The target is a probable nicotinate-nucleotide adenylyltransferase from Rheinheimera.

Target sequence: MAMLGFYGGTFDPIHQGHLQSVLYVQQYCQLDRLELIPCHLPPHRTHPGVSSEHRAEMVRLAIAPYPQLALNLLELAKNSPSYTVETMELLRAQYPNDTLLFVIGMDSLTQFHRWFRYRDILKLCHLLVCQRPGYQPESIETKALLAEHQLAAVSDLHSNTQGGILILPNPMLDVSATAIRKSLQQSANIQSHPQQSHRLQIEAVQAYILEHQLYQV

Starting minibinder sequence: MRRREARRIRREARKYQRRIERLERRGPSADLQQLAIQLKLFVEFPFRFSLSGMRRIFRTYGVEID

A model of the two together, with the target as the first chain:
Amino acid sequence: MAMLGFYGGTFDPIHQGHLQSVLYVQQYCQLDRLELIPCHLPPHRTHPGVSSEHRAEMVRLAIAPYPQLALNLLELAKNSPSYTVETMELLRAQYPNDTLLFVIGMDSLTQFHRWFRYRDILKLCHLLVCQRPGYQPESIETKALLAEHQLAAVSDLHSNTQGGILILPNPMLDVSATAIRKSLQQSANIQSHPQQSHRLQIEAVQAYILEHQLYQV
Amino acid sequence: MRRREARRIRREARKYQRRIERLERRGPSADLQQLAIQLKLFVEFPFRFSLSGMRRIFRTYGVEID
Repeated sequence: MAMLGFYGGTFDPIHQGHLQSVLYVQQYCQLDRLELIPCHLPPHRTHPGVSSEHRAEMVRLAIAPYPQLALNLLELAKNSPSYTVETMELLRAQYPNDTLLFVIGMDSLTQFHRWFRYRDILKLCHLLVCQRPGYQPESIETKALLAEHQLAAVSDLHSNTQGGILILPNPMLDVSATAIRKSLQQSANIQSHPQQSHRLQIEAVQAYILEHQLYQV
Repeated sequence: MRRREARRIRREARKYQRRIERLERRGPSADLQQLAIQLKLFVEFPFRFSLSGMRRIFRTYGVEID
């Protein structure tokens, strides 16, 4: 029986914040594999010329050096966006006996009680929660969820294949795809800026972006 | 309509499965192993997917059947 992690995101583009977070989670929780799941963007958030195929390829390039990470294109194969519970139903059907772990940020945990069929998600997997600057589990709803489901340690993940919430002691990185996209637009006009944005970008992804002229508008 | 597309998704997924099995005999590949895992879902739950979406996944990994 395996420990399989799943990390959903827009990855628009994937950057060092994403990569360092998934590597931390995989290593800290000793997952057998962690799969990155690019999702559809709503129409108002899409960028001309930056297709879902481009975002998927950038993820593939970013994780290529790490065999413990994998690309999962399940969401992009669907006709339309789907709820997380529906994705987890498919993954549980695929892995009926493995421990499944869905990775979210603390910002998502504070809103998790508003997710469609959120209790059913916990019947299908554990939640691994990455801390975020500025977010704490303060609401009555979030505290009640933690009182029922919270696990104390990584070792507790092995007791059941689903139903737990583990808050991770991850380092808090402040990197955003929005800031990277803005930096790329400005770098097209100023030669001295690519060096500064390079430290936050993944080298193979940056090369792909430049080759395909992505995010220029 | 949806039933026709679902039957075609299942049919093409089985063709992809055979293609991947042949490619795997040439040597192990993490990409091919991942695709083989995902193919099970297309066969079992074709109504959840689109034909164009499935084909795009295989194009991303450079696997063709037509």

All structures and binding outcomes here are computed predictions, not measurements.

Candidate 1. With the starting design as the reference, what does T60→S in the binder's third helix do?

Prediction: Predicted binding is about the same, so the reference stays. T60 rests against target L73, while serine, a methyl group smaller, only grazes target L73 and R60. That methyl seems to contribute little.

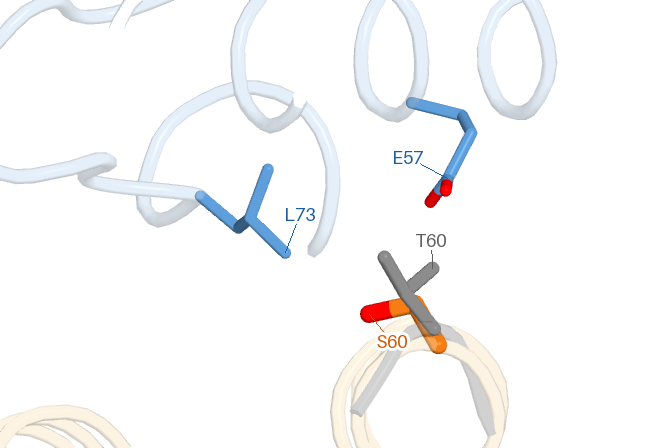
T60→S, with the old side chain in gray, the new one in orange, and target E57 and L73 in blue. Throughout, dashed lines are the polar contacts of just the one model drawn; the discussion ignores those that don't recur across predictions.

Candidate 2. How does the binder respond to A30→P in its second helix?

Prediction: The mutation is predicted to be harmless, but brings no gain and is not kept. Neither alanine nor proline makes lasting contact with the target. Proline often disrupts helices, yet appears tolerated here.

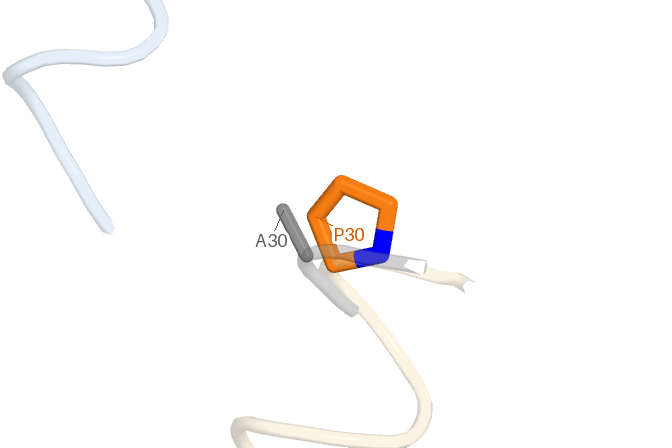
A30→P, with no target residue near enough to be drawn.

Candidate 3. What follows from F49→I, in the loop between the binder's second and third helices?

Prediction: Predicted binding is weaker. F49 lies against target L74, A77 and K78, whereas isoleucine reaches only A77. The shorter, branched side chain probably covers less of this patch, and a new hydrogen bond from binder S52 to target N79 does not make up the difference.

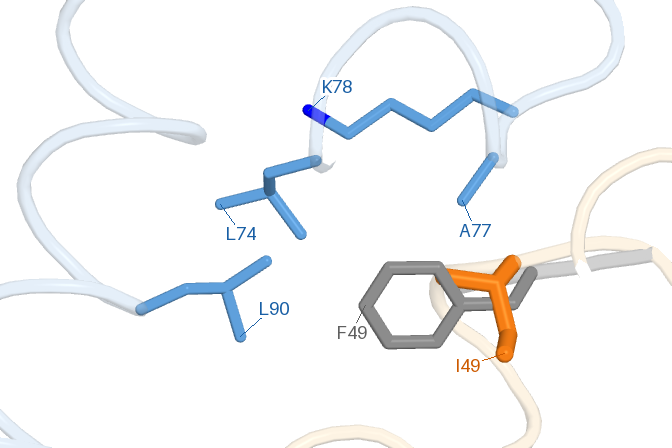
F49→I beside target L74, A77, K78 and L90.

Candidate 4. What if the binder takes R48→Y in that loop together with M54→V in its third helix?

Prediction: The pair is a predicted loss. In the reference, R48 forms a salt bridge with target E89 and leans on target L90, while M54 just brushes target A77. The candidate cannot be placed reliably on the target, and the two mutations' effects cannot be separated.

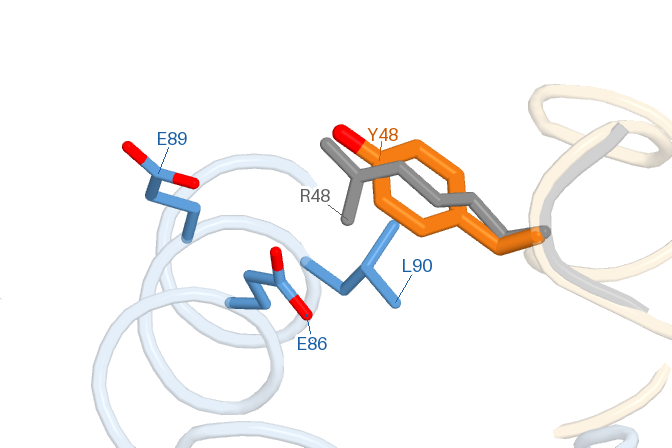
R48→Y with target E86, E89 and L90.

Candidate 5. How does the binder fare with F49→D?

Prediction: It is predicted to bind far worse, and its position on the target is uncertain. Aspartate is short and charged, so it is presumably a poor substitute for a ring lying on nonpolar target L74 and A77.

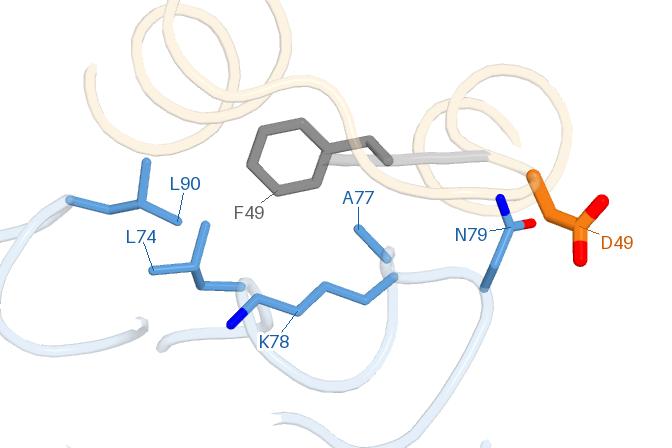
F49→D laid onto the reference pose, near target L74, A77, K78, N79 and L90.

Candidate 6. What about F49→L at the same binder position?

Prediction: The predicted loss is large, and no dependable bound arrangement emerges. Leucine is hydrophobic too, which suggests that the patch formed by target L74, A77 and K78 also selects for size or shape.

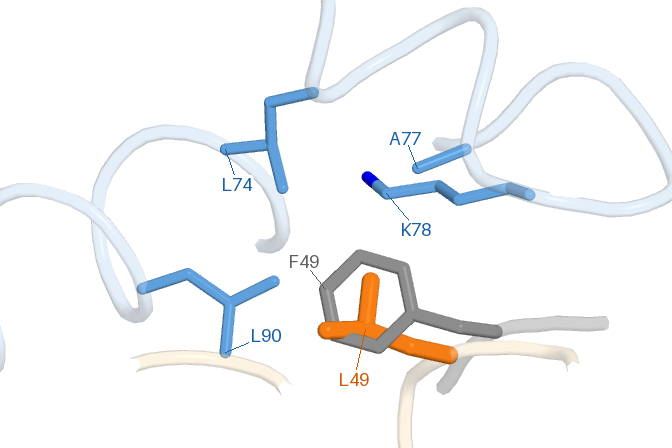
F49→L shown with target L74, A77, K78 and L90.

Candidate 7. What happens when R19→I in the binder's first helix accompanies R48→Y?

Prediction: Predicted binding is much weaker. R19 has no persistent target contact, and replacing R48 gives up the salt bridge to target E89. With no trustworthy model of the new complex, the contacts cannot show how much either mutation matters.

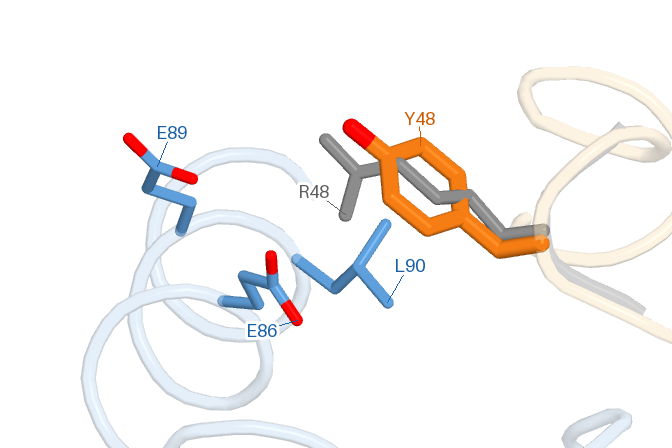
R48→Y alongside target E86, E89 and L90.

Candidate 8. What is the effect of F49→M in the binder's loop?

Prediction: It is predicted to be very harmful, leaving the binder's placement unresolved. Methionine is long and nonpolar, but its flexible chain may not reproduce the flat face that phenylalanine offers target L74, A77 and K78.

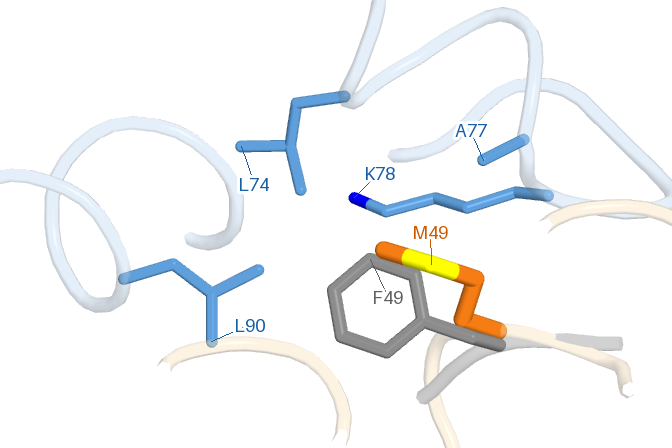
F49→M near target L74, A77, K78 and L90.

Candidate 9. How does a binder with F49→Y compare?

Prediction: It is predicted to bind worse, so the starting design remains the reference. Tyrosine keeps the ring but adds a hydroxyl, which may be crowded or lack a polar partner near target L74 and A77. The modelled complex is too uncertain to confirm this.

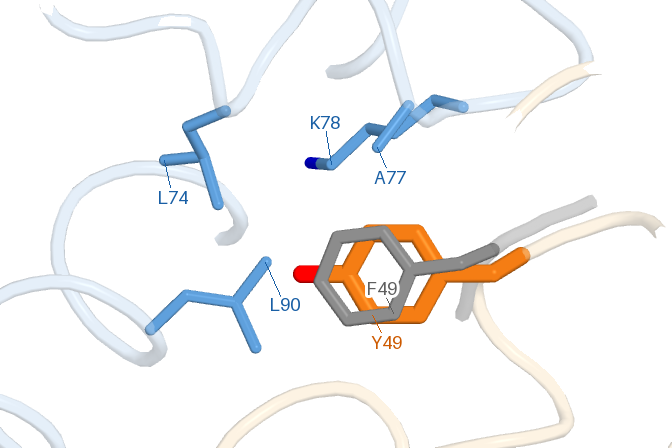
F49→Y next to target L74, A77, K78 and L90.

Candidate 10. What comes of pairing Q38→F in the binder's second helix with F47→R in its loop?

Prediction: Predicted binding is stronger, and both mutations enter the reference. Q38 only skims target L71, N72, L73 and Q94, whereas F38 settles onto target L73 and L74. Position 47 has no stable target contact before or after. A ring covering two leucines is a plausible source of the gain, though neither mutation is tested alone.

Elsewhere, binder R48 gains a hydrogen bond to the backbone of target E86, and binder F49 and R56 reach target L90 and L76, respectively. In exchange, the hydrogen bonds from binder Q34 to target E35 and from the binder's I37 backbone to target Q94 disappear, and binder L41 leaves target L74.

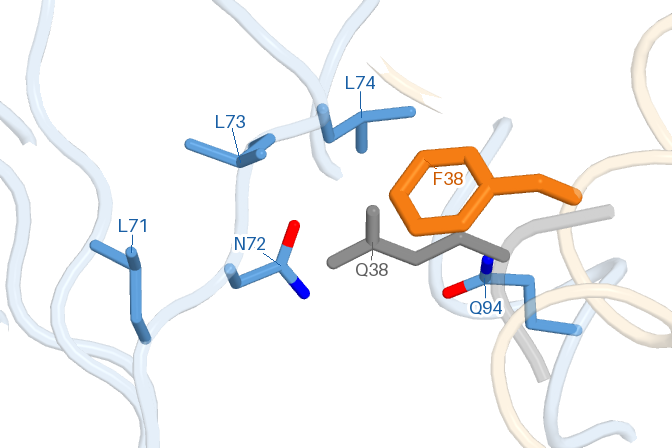
Q38→F among target L71, N72, L73, L74 and Q94.

Candidate 11. What do I37→F in the binder's second helix and F49→M do to this reference?

Prediction: Together they bring a large predicted loss. F37 touches target Q94 as I37 does. M49 keeps the ring's contacts with target A77 and L90 but trades L74 for K78. Target N79 gains hydrogen bonds to the backbone of binder R47 and R48 and loses one to binder S50. F49→M is the likelier cause, given its effect alone in candidate 8, but I37→F may contribute.

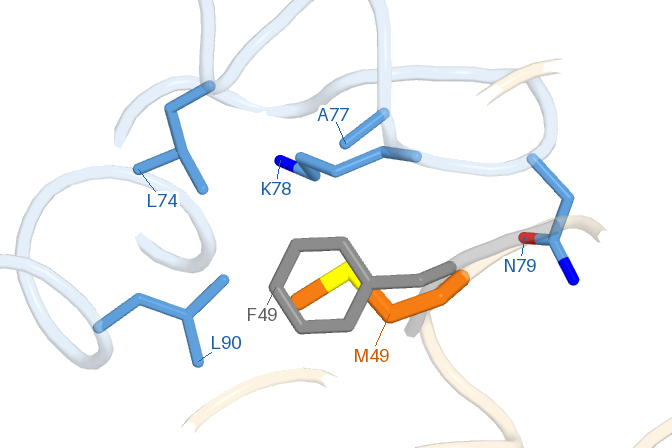
F49→M with target L74, A77, K78, N79 and L90.

Candidate 12. Where does R48→L leave the binder?

Prediction: Predicted binding is far weaker, with no reliable placement. R48 lies along target E86 and L90, hydrogen-bonds to the E86 backbone and pairs with the charge of target E89. Leucine is shorter and its side chain cannot form either polar interaction, which may explain the loss.

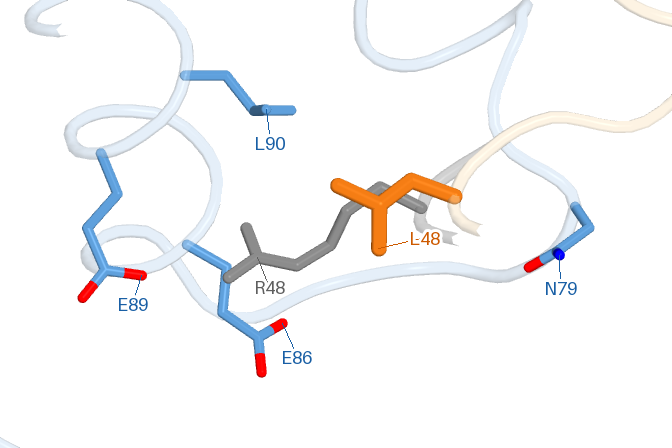
R48→L beside target N79, E86, E89 and L90.

Candidate 13. What does F49→D do now that the binder carries F38 and R47?

Prediction: It is again predicted to be very harmful. The reference ring covers target L74, A77 and L90. The new contacts are uncertain, but stripping water from a carboxylate to set it on that nonpolar surface would likely be costly.

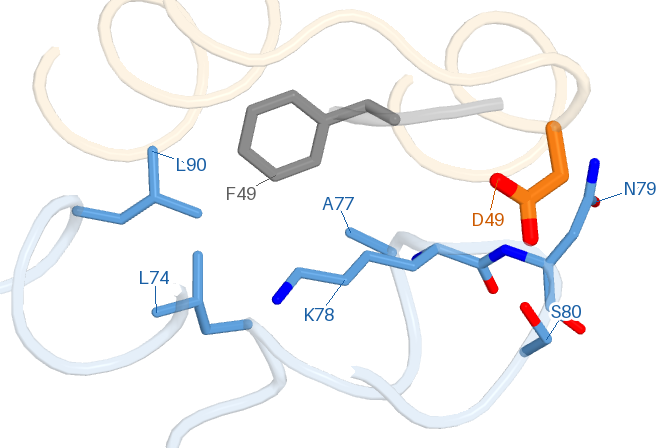
F49→D overlaid on the reference pose, with target L74, A77, K78, N79, S80 and L90.

Candidate 14. And F49→Y in the same binder background?

Prediction: This candidate is predicted to bind far worse and finds no well-defined position. As with candidate 9, the inference is that the surface at target L74, A77 and L90 accommodates an added hydroxyl poorly.

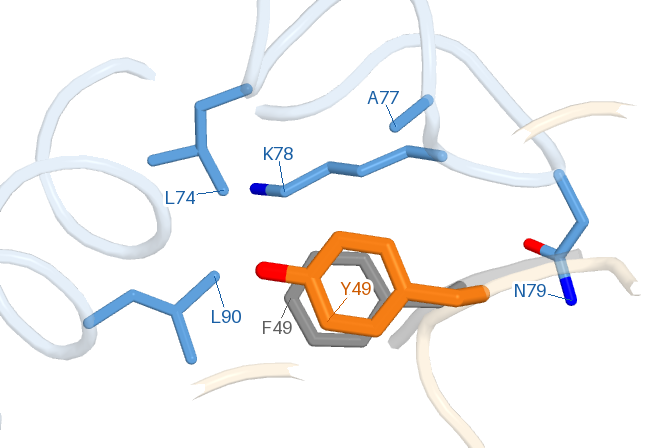
F49→Y near target L74, A77, K78, N79 and L90.

Candidate 15. What results from F45→Y in the binder's loop?

Prediction: It is predicted to be helpful and joins the reference. Both rings sit on target L90 and A93, so the direct contacts do not explain the gain. Nearby, the backbone of binder R47 and R48 now hydrogen-bonds to target N79, replacing a bond from binder S50, and binder F49 regains target K78. The loop may be better seated, although the same N79 bonds do not rescue candidate 11.

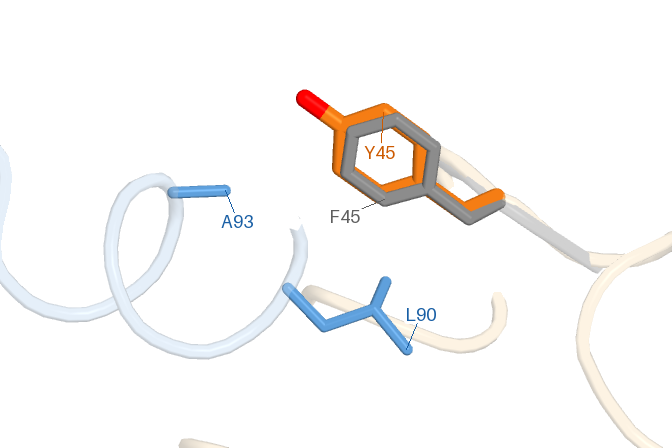
F45→Y with target L90 and A93.

Candidate 16. With Y45 in the binder, what does R48→Y do?

Prediction: It gives a predicted gain, and this candidate becomes the reference. Y48 retains the backbone hydrogen bond with target N79 and the packing against target E86 and L90. It gives up the bond to the E86 backbone and the salt bridge with target E89, but now both lies against E89 and hydrogen-bonds to it. Tyrosine seems to supply the reach and polar tip that arginine has and leucine lacks.

Meanwhile, binder R56 gains packing and a hydrogen bond with target H40, while losing its salt bridge to target E53 and its packing against target L76. The predicted losses in candidates 4 and 7 may therefore reflect their accompanying mutations or the earlier background.

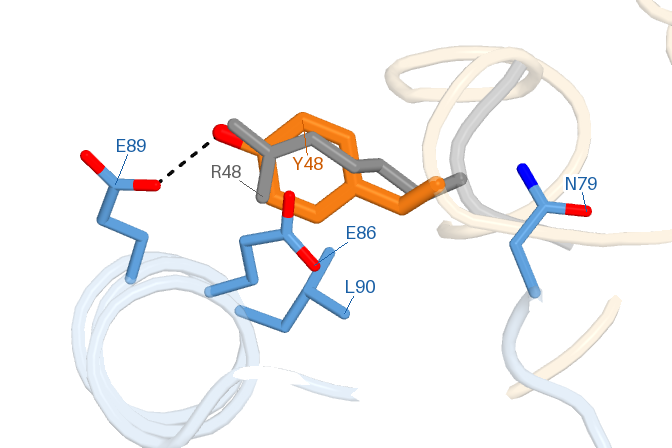
R48→Y next to target N79, E86, E89 and L90.

Candidate 16 is the best design overall. It carries Q38→F, F45→Y, F47→R and R48→Y, and is predicted to bind far better than the starting design, with a confidently modelled interface.

Final sequence: MRRREARRIRREARKYQRRIERLERRGPSADLQQLAIFLKLFVEYPRYFSLSGMRRIFRTYGVEID

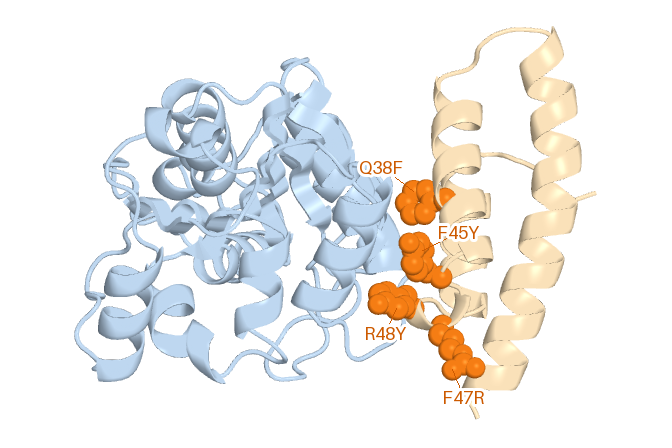
The final complex, with the target in pale blue, the binder in pale orange and side chains that differ from the start as orange spheres.

For this target, the predictions favor aromatic side chains spread over the nonpolar surface of target L73, L74, A77, L90 and A93. The clearest preference is phenylalanine at binder position 49. They also favor tyrosine at binder 45, over target L90 and A93, and a long side chain with a polar tip at binder 48, facing target E89, with tyrosine preferred in the final background. Binder F38, introduced together with R47, covers target L73 and L74.

Around these rings, the modelled backbone of binder residues 47, 48 and 50 hydrogen-bonds to target N79 or A77. The binder's third helix sets I57, T60 and Y61 against target L73, with R56 near target H40 and R59 paired with target E53. Binder positions 30 and 60 tolerate the mutations tried. The predictions argue against leucine at binder 48 and against every replacement tried for F49, whether charged, aliphatic or as similar as tyrosine.